Student: How does a nanobody hold a site where a greasy helix face carries a charged arginine and lies beside a strand and loop with backbone groups to satisfy? My target is a histidine triad (HIT) family protein from Kutzneria kofuensis.

Target: MPIAPGHTLVIPTAHITDIFDAEPSVLAASMVLVRRVADGMRSALGAQGVNILNASGPGSEQSVPHLHFHVIPRWGNDNFTTWPAGRSQHQIDDDPVRLSAMGTAPPVDGGSAHRRAQE

Starting nanobody: QVQLVESGGGLVQAGGSLRLSCAASGRTSDIYVVGWFRQAQGKEREFVATITSSDGSTYYTNSVKGRFTISRDDATNTVYLQMNSLKPEDTAIYYCAALNVKVSLPVLEPEDYNYWGQGTQVTVSS

Modelled complex:
């Protein structure tokens, strides 16, 4: 279902459910083509920007169990909203060790984010 | 994973014919499009022909239209390039390439393909 003129899908052909099941080589090939599509949107459709969207796994609103990337051309007055209106209501512990485990650099000790989450 | 092996290259006189083969192995059901590319000495690798696995659609660069024919044999997982009326300008290393990602745009650039064969030399003498 097209969201905008030129809305394009990039779809690995293997039966891959989501980003977690994809081999790195398939992801790389997909992103090369996403870039090709996005370049074409700028040069041929006059897009000022591009959104790249994927939904993977339970809770993400993935409606089709096959990995695909939406490439969506954007213009300054196109009347679409990219970001959701609300904030996540899911709660997790304010545990700096758990957040650091996401593979980010370790947080600075006494981090303001932890204190702000409690305020 | 896909492996591609080209064969059928060689030396031929101008006006002659050659048939190149691209035998695919591995996850061949994942192939969306197979392309032939060529690289003449001192030049960039360039698009020659493509065939799309789902519907058999073909596309050719202008300089080979009417002379070259790309085809596919699903039983053997082999794509062919029949090259007729060969010219000295057709002299190049010919490469088979495959892509396992579907997209609705033409796939004519070498960097868009993620599997490549080793290449086979075609030499057309005048």
């Amino acid at each position: 279902m097209p969201i905008a003129p030129g809305h394009t899908l990039v779809i690995p052909t293997a039966h891959i459910t989501d980003i977690f099941d994809a081999e790195p080589s398939v992801l790389a090939a997909s992103m090369v083509l996403v870039r090709r599509v996005a370049d074409g949107m700028r040069s041929a459709l006059g897009a000022q920007g591009v959104n790249i969207l994927n939904a993977s796994g339970p809770g993400s609103e993935q409606s089709v169990p096959h990995l695909h990337f939406h490439v969506i051309p954007r213009w300054g007055n196109d009347n679409f909203t990219t970001w959701p209106a609300g904030r996540s209501q899911h709660q997790i512990d304010d545990d700096p060790v758990r957040l650091s485990a996401m593979g980010t650099a370790p947080p600075v000790d006494g981090g303001s984010a932890h204190r702000r989450a409690q305020e | 994973q896909v492996q591609l092996v080209e064969s059928g290259g060689g030396l031929v006189q101008a006006g002659g014919s050659l048939r190149l083969s691209c035998a695919a192995s591995g996850r061949t059901s994942d192939i969306y499009v197979v392309g032939w590319f060529r690289q003449a000495q001192g030049k960039e690798r360039e698009f020659v022909a493509t065939i799309t696995s789902s519907d058999g659609s073909t596309y050719y660069t202008n300089s080979v239209k009417g002379r070259f024919t790309i085809s596919r044999d699903d039983a053997t997982n082999t794509v062919y390039l029949q090259m007729n009326s060969l010219k000295p300008e057709d002299t190049a290393i010919y490469y088979c390439a495959a892509l396992n990602v579907k997209v609705s745009l033409p796939v004519l650039e070498p960097e868009d393909y993620n599997y490549w064969g080793q290449g086979t030399q075609v030499t057309v003498s005048s």

Tutor: It has to match several kinds of chemistry at once. All structures and binding outcomes here are computed, not measured. Numbering runs sequentially along each chain, without an antibody scheme. The binder starts out touching the site mostly through CDR3, and we compare each variant with the parent sequence, the best design so far.

Student: The binder's Asn114, in CDR3, rests against Ala29 on the target's helix. Would N114F tighten or loosen the grip?

Tutor: Neither, the prediction suggests. The ring reaches the target's Ser25, Ala28 and Ala29, but covering these small residues brings no evident gain. Asn114 stays.

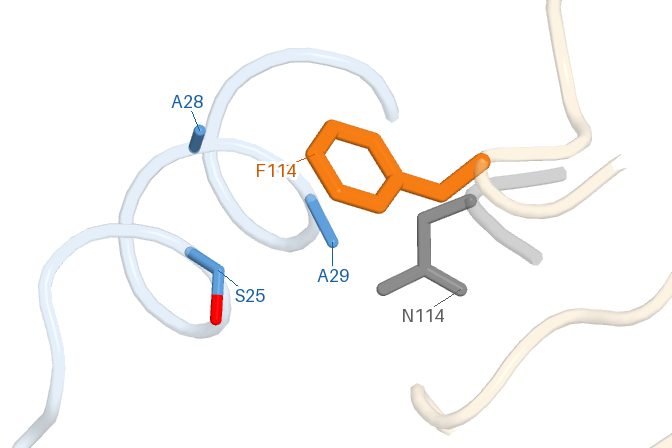
N114F beside the target's Ser25, Ala28 and Ala29, with the old side chain gray, the new one orange and target residues blue. Each close-up shows one of several predicted models, with close polar atoms joined by dashes; the text goes by what most predictions agree on, which may be fewer bonds.

Student: The binder's Arg27, in CDR1, has no stable contact. Does R27Y compromise recognition?

Tutor: No, predicted recognition is unaffected. Tyrosine finds no lasting partner either, so the parent sequence stands.

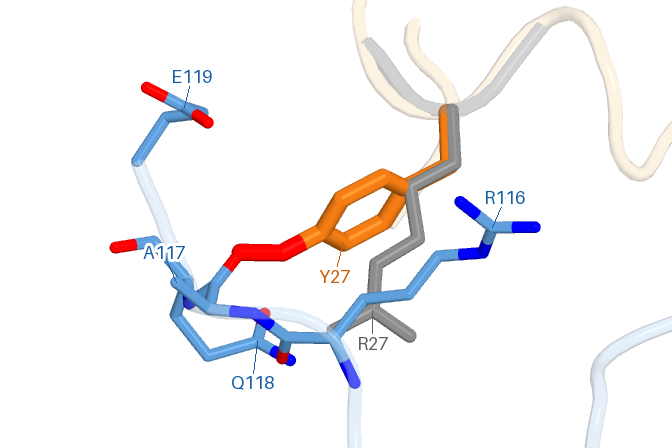
R27Y, with the old binder laid onto the new pose, and the target's Arg116, Ala117, Gln118 and Glu119.

Student: Leu99 in CDR3 lies against the target's Leu33. Would ordering L99K give me a better binder?

Tutor: No, a far worse one is predicted, with no reliable placement on the target. A long, positively charged side chain probably sits badly beside this hydrophobic residue. We keep leucine.

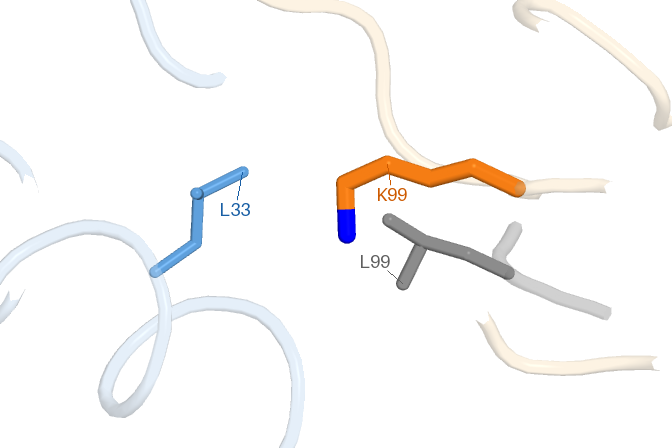
L99K and the target's Leu33.

Student: Tyr32 in CDR1 only grazes the target's Thr13. Is Y32K favourable or unfavourable for binding?

Tutor: Strongly unfavourable in the prediction, and no convincing complex emerges. So faint a contact doesn't explain that, though the ring may support the binder's own loops. Tyrosine remains.

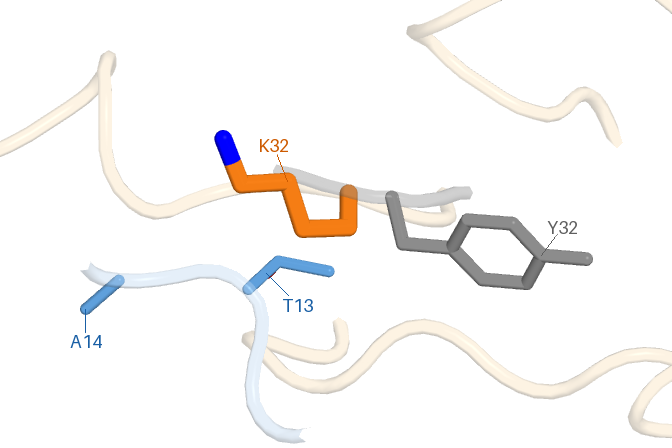
Y32K with the target's Thr13 and Ala14.

Student: Leu105 in CDR3 touches the target's Val37. Does L105D make this a better binder?

Tutor: No, it's predicted to be no different. Aspartate gives up that contact, while a hydrogen bond appears between the binder's Gln1 and the target's Glu23. Leucine seems to contribute little, but stays for now.

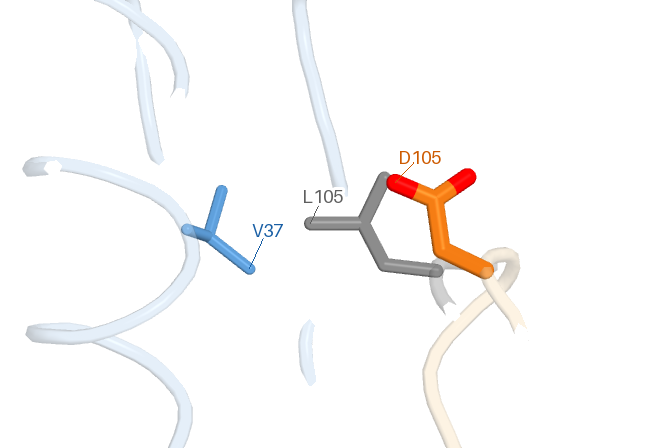
L105D and the target's Val37.

Student: Would L105I, at that same contact with Val37, tighten or loosen the grip?

Tutor: Tighten it, by prediction. Isoleucine meets both Val37 and Arg36 of the target. Branching closer to the backbone may fit it better against the helix, including the arginine's hydrocarbon stem. This variant becomes the parent sequence.

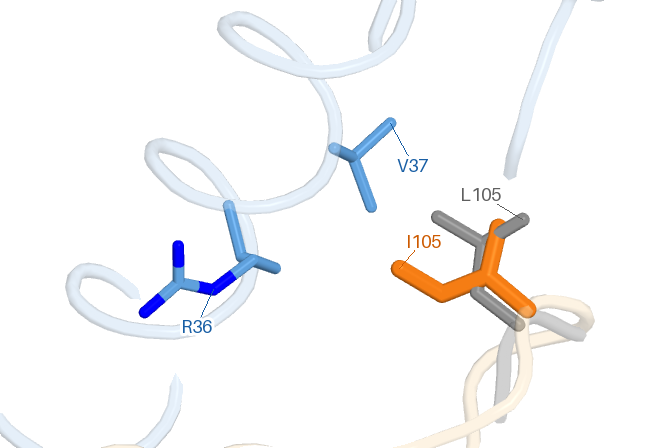
L105I with the target's Arg36 and Val37.

Student: In CDR3, Val101 nestles among the target's Pro12, Ala29, Ser30 and Leu33, Ile105 touches Arg36 and Val37, and Glu109 leans on Arg36. Do V101K, I105E and E109G together compromise recognition?

Tutor: Yes, predicted recognition is severely compromised, leaving no dependable binding arrangement. Burying a lysine in a largely nonpolar hollow is a plausible cause, but three simultaneous replacements prevent us from assigning blame. None is kept.

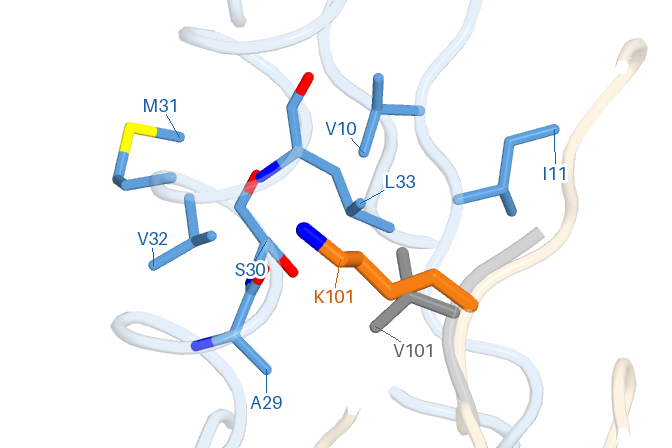
V101K, with the variant laid onto the earlier design's pose, among the target's Val10, Ile11 and Ala29 through Leu33.

Student: Take the binder's Glu109 alone, lying against the target's Arg36. Would ordering E109D give me a better binder?

Tutor: No, the expectation is a much worse one. Asp109 forms a salt bridge with Arg36, and the binder's Arg27 forms one with the target's Glu23. However, the binder's Glu111 loses the bridge it makes to Arg36 in the parent sequence. The shorter acid may disrupt a better arrangement around the arginine, so Glu109 stays.

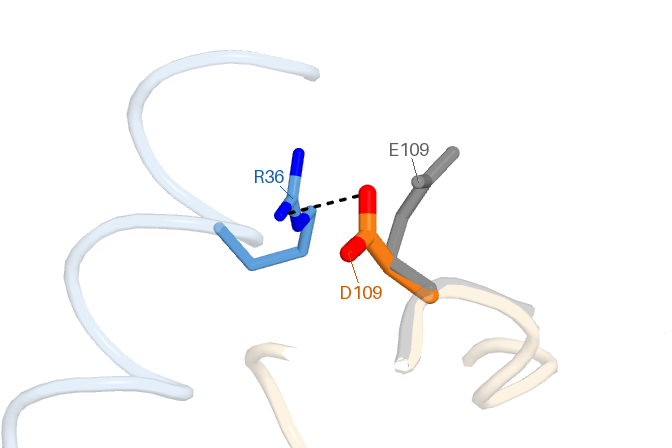
E109D and the target's Arg36.

Student: Asn100 in CDR3 hydrogen-bonds through its backbone to Thr13 in the target's loop. Is N100S favourable or unfavourable?

Tutor: Favourable, as computed. The same backbone bonds persist, and the binder's Gln1 bonds to the target's Glu23. That extra bond also appears with L105D, without benefit, so the contacts don't really explain the gain. Ser100 joins the parent sequence.

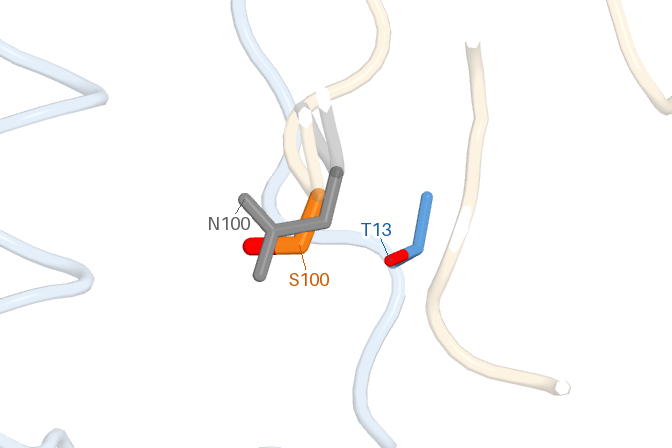
N100S and the target's Thr13.

Student: Now the binder's Ser100 bonds to the target's Thr13, Val101 sits among Pro12, Ala29, Ser30 and Leu33, and Asn114 touches Ala29. Do S100M, V101I and N114F together make a better binder?

Tutor: Yes, they are predicted to. Met100 keeps the backbone bonds, Ile101 trades the target's Ser30 for Val10, and Phe114 covers Ala29 and Val32. The binder's Val107 gains the target's Leu33 and Asp112 gains Val32, while Val103 eases off Leu33, Ile105 leaves Arg36 and the Gln1 bond disappears. Fuller hydrophobic coverage may be the reason, but no single replacement earns the credit, and N114F alone looks neutral in the starting design. All three carry forward.

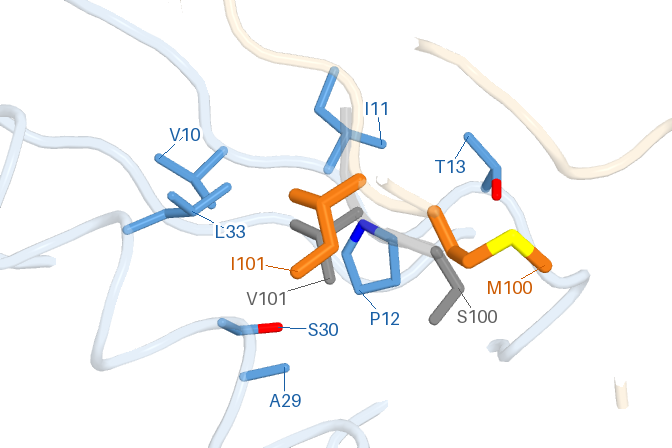
V101I and S100M with the target's Val10 through Thr13, Ala29, Ser30 and Leu33.

Student: Val107 in CDR3 now contacts the target's Leu33. Would V107F tighten or loosen the grip?

Tutor: Loosen it greatly, in the model. Phenylalanine finds no stable contact. Although the binder's Val103 gains the target's Val10, Glu111 loses its bridge to Arg36 and Asp112 leaves Val32. The ring is probably too bulky and displaces the loop. Valine stays.

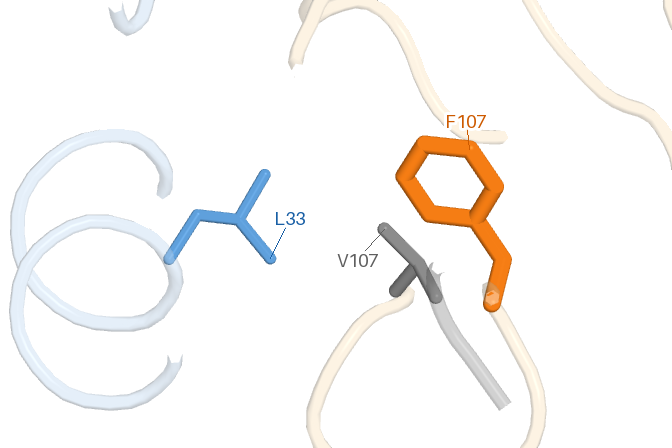
V107F and the target's Leu33.

Student: Ser104 in CDR3 just brushes Thr8 on the target's strand. Does S104A compromise recognition?

Tutor: No, recognition is expected to be unaffected. Alanine merely skims the target's Leu9, so the hydroxyl seems dispensable. The parent sequence is unchanged.

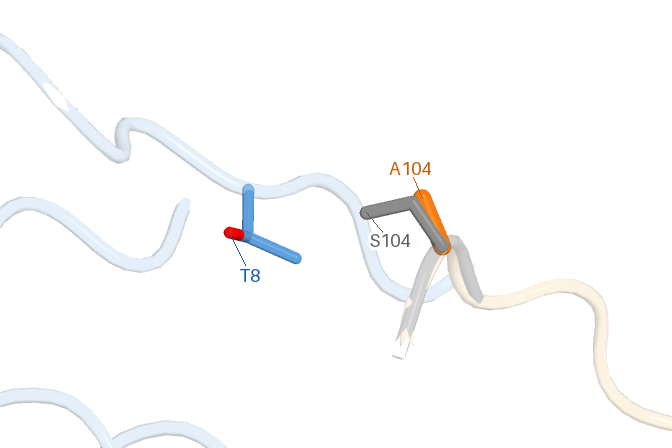
S104A and the target's Thr8.

Student: The binder's Ile105 touches the target's Val37, Glu109 touches Arg36, and Asp112 lies against Val32, Leu33 and Arg36, forming a salt bridge with that arginine. Would ordering I105L, E109D and D112E together give me a better binder?

Tutor: No, a worse one is predicted. Leu105 and Glu112 preserve their predecessors' contacts, but Asp109 loses touch with the target and the binder's Glu111 loses its bridge to Arg36. Equal charge apparently doesn't guarantee equal geometry, though the three effects can't be separated. We keep none.

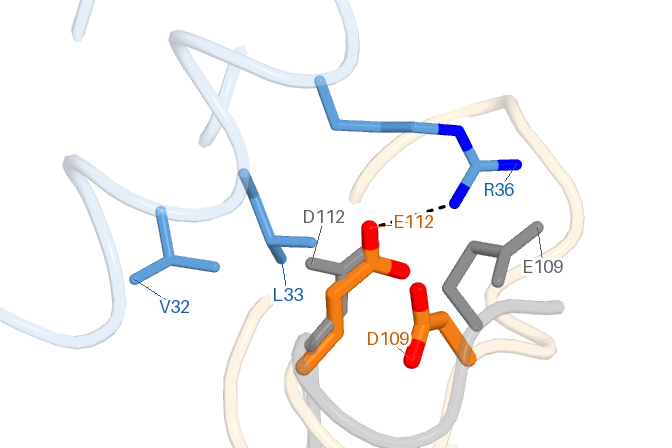
D112E and E109D with the target's Val32, Leu33 and Arg36.

Student: The binder's Met100 holds the target's Thr13 through its backbone. Is M100N, which restores the starting residue, favourable or unfavourable?

Tutor: Very unfavourable, computationally. The backbone bonds survive, so the contacts offer no explanation. Both serine and methionine outperform asparagine in their respective backgrounds, perhaps because they suit the loop's shape better. Met100 stays.

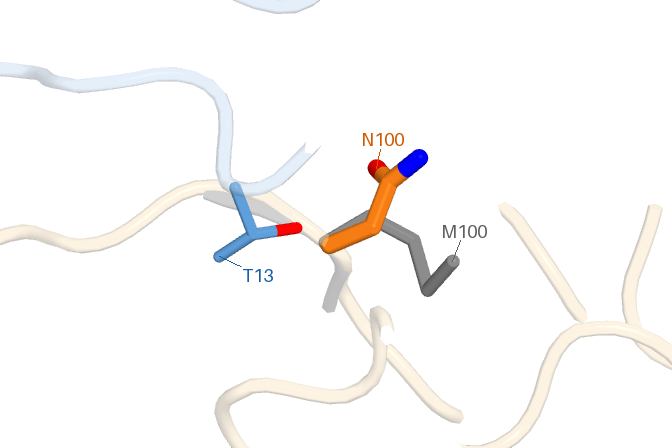
M100N and the target's Thr13.

Student: The binder's Asp112 touches the target's Val32 and Leu33 and bridges to Arg36. Does D112E alone make a better binder?

Tutor: No, it's predicted to be far worse. Glutamate keeps the salt bridge and touches Val32 and Leu33, but no longer lies snugly against Arg36. The binder's Leu99 also loses the target's Leu33, and Phe114 loses Val32. The extra methylene may upset the close fit against the helix, so aspartate stays.

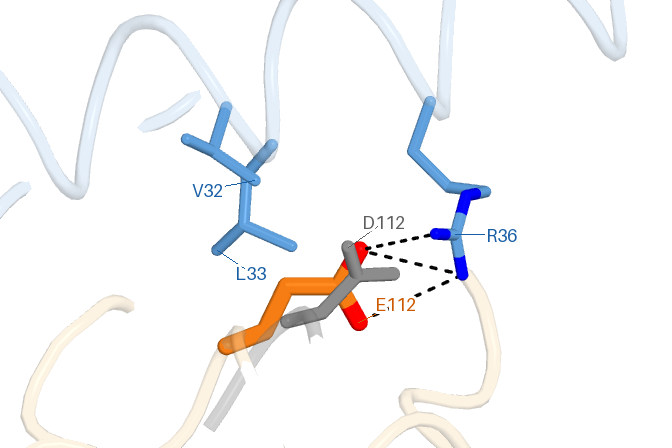
D112E with the target's Val32, Leu33 and Arg36.

Student: Back to the binder's Leu99, against the target's Leu33. Would L99N tighten or loosen the grip?

Tutor: Probably neither, going by the prediction. Asparagine hardly reaches Leu33 and the binder's Asp112 leaves the target's Val32, but Tyr32 gains Thr13, Ile105 gains Arg36 and Phe114 gains Leu33. These shifts may compensate. Lysine's trouble in the starting design could therefore be charge or length more than the missing leucine. Leu99 remains.

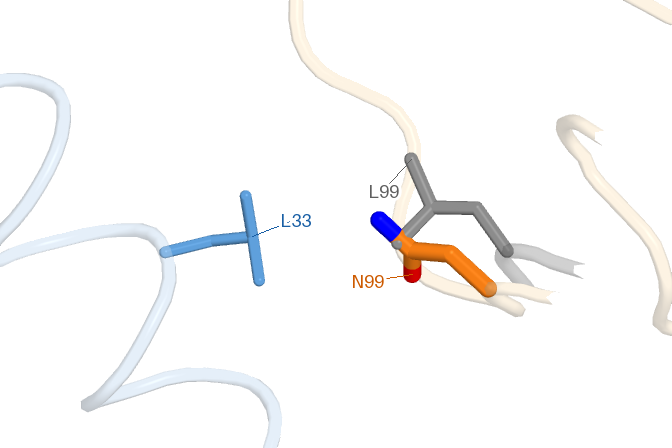
L99N and the target's Leu33.

Student: The binder's Ser104 grazes the target's Thr8, Ile105 touches Val37, and Asp112 meets Val32, Leu33 and Arg36. Do S104A, I105L and D112E together compromise recognition?

Tutor: Yes, predicted recognition is compromised. Ala104 has no lasting contact, Leu105 touches the target's Arg36 and Val37, and Glu112 keeps aspartate's partners, but the binder's Glu111 loses its salt bridge. D112E is a reasonable suspect given its showing alone, although the loss here is smaller and I105L reverses an earlier gain. The parent sequence stands.

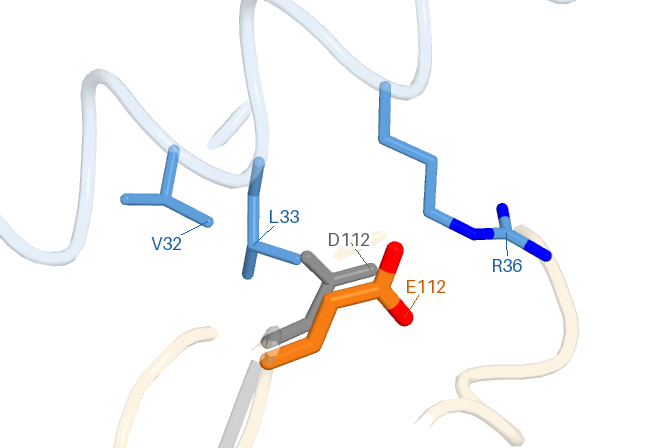
D112E, within this combined variant, with the target's Val32, Leu33 and Arg36.

Student: Val103 in CDR3 lightly touches the target's Thr8, Leu9, Val10, Leu33 and Val37. Would ordering V103I give me a better binder?

Tutor: No, an equivalent one is predicted. Isoleucine settles against the target's Val10, Leu33 and Val37, but the binder's Ile101 loses Pro12. The gain and loss may cancel, and valine stays.

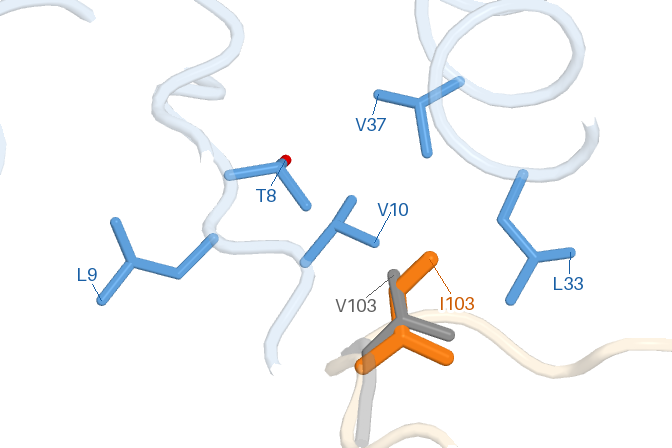
V103I with the target's Thr8, Leu9, Val10, Leu33 and Val37.

Student: Which design comes out best overall?

Tutor: The one carrying N100M, V101I, L105I and N114F relative to the start. It is predicted to bind far better than the starting nanobody, with a confidently modelled interface.

Final nanobody: QVQLVESGGGLVQAGGSLRLSCAASGRTSDIYVVGWFRQAQGKEREFVATITSSDGSTYYTNSVKGRFTISRDDATNTVYLQMNSLKPEDTAIYYCAALMIKVSIPVLEPEDYFYWGQGTQVTVSS

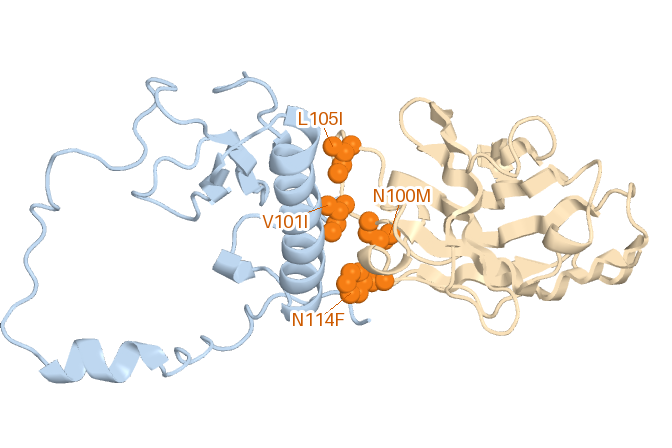
The whole final complex, with the target pale blue, the binder pale orange and side chains that differ from the start as orange spheres.

Student: So what does this target want from a binder?

Tutor: The predictions favour a CDR3 that combines backbone pairing, nonpolar cover and precisely placed acids. Binder positions 100 and 102 pair with the backbone of the target's Thr13 and Ile11, while Asp30 in CDR1 also holds Thr13 and Ala14. At 100, methionine or serine is preferred to asparagine.

For nonpolar cover, the best design puts Ile101 among the target's Val10, Pro12, Ala29 and Leu33, Ile105 on Val37, a compact Val107 on Leu33, and Phe114 over Ala29 and Val32. Support for Ile101 and Phe114 comes only from a combined variant.

Around the target's Arg36, the predictions favour the binder's Glu109, Glu111 and Asp112 at exactly those lengths. Every variant seen to lose the Glu111 salt bridge fares worse. They argue against swapping acids at binder positions 109 or 112, a bulky ring at 107, and lysine at 32, 99 or possibly 101. Positions 27, 103 and 104 tolerate the replacements tried, but extra contact alone is no promise of tighter predicted binding.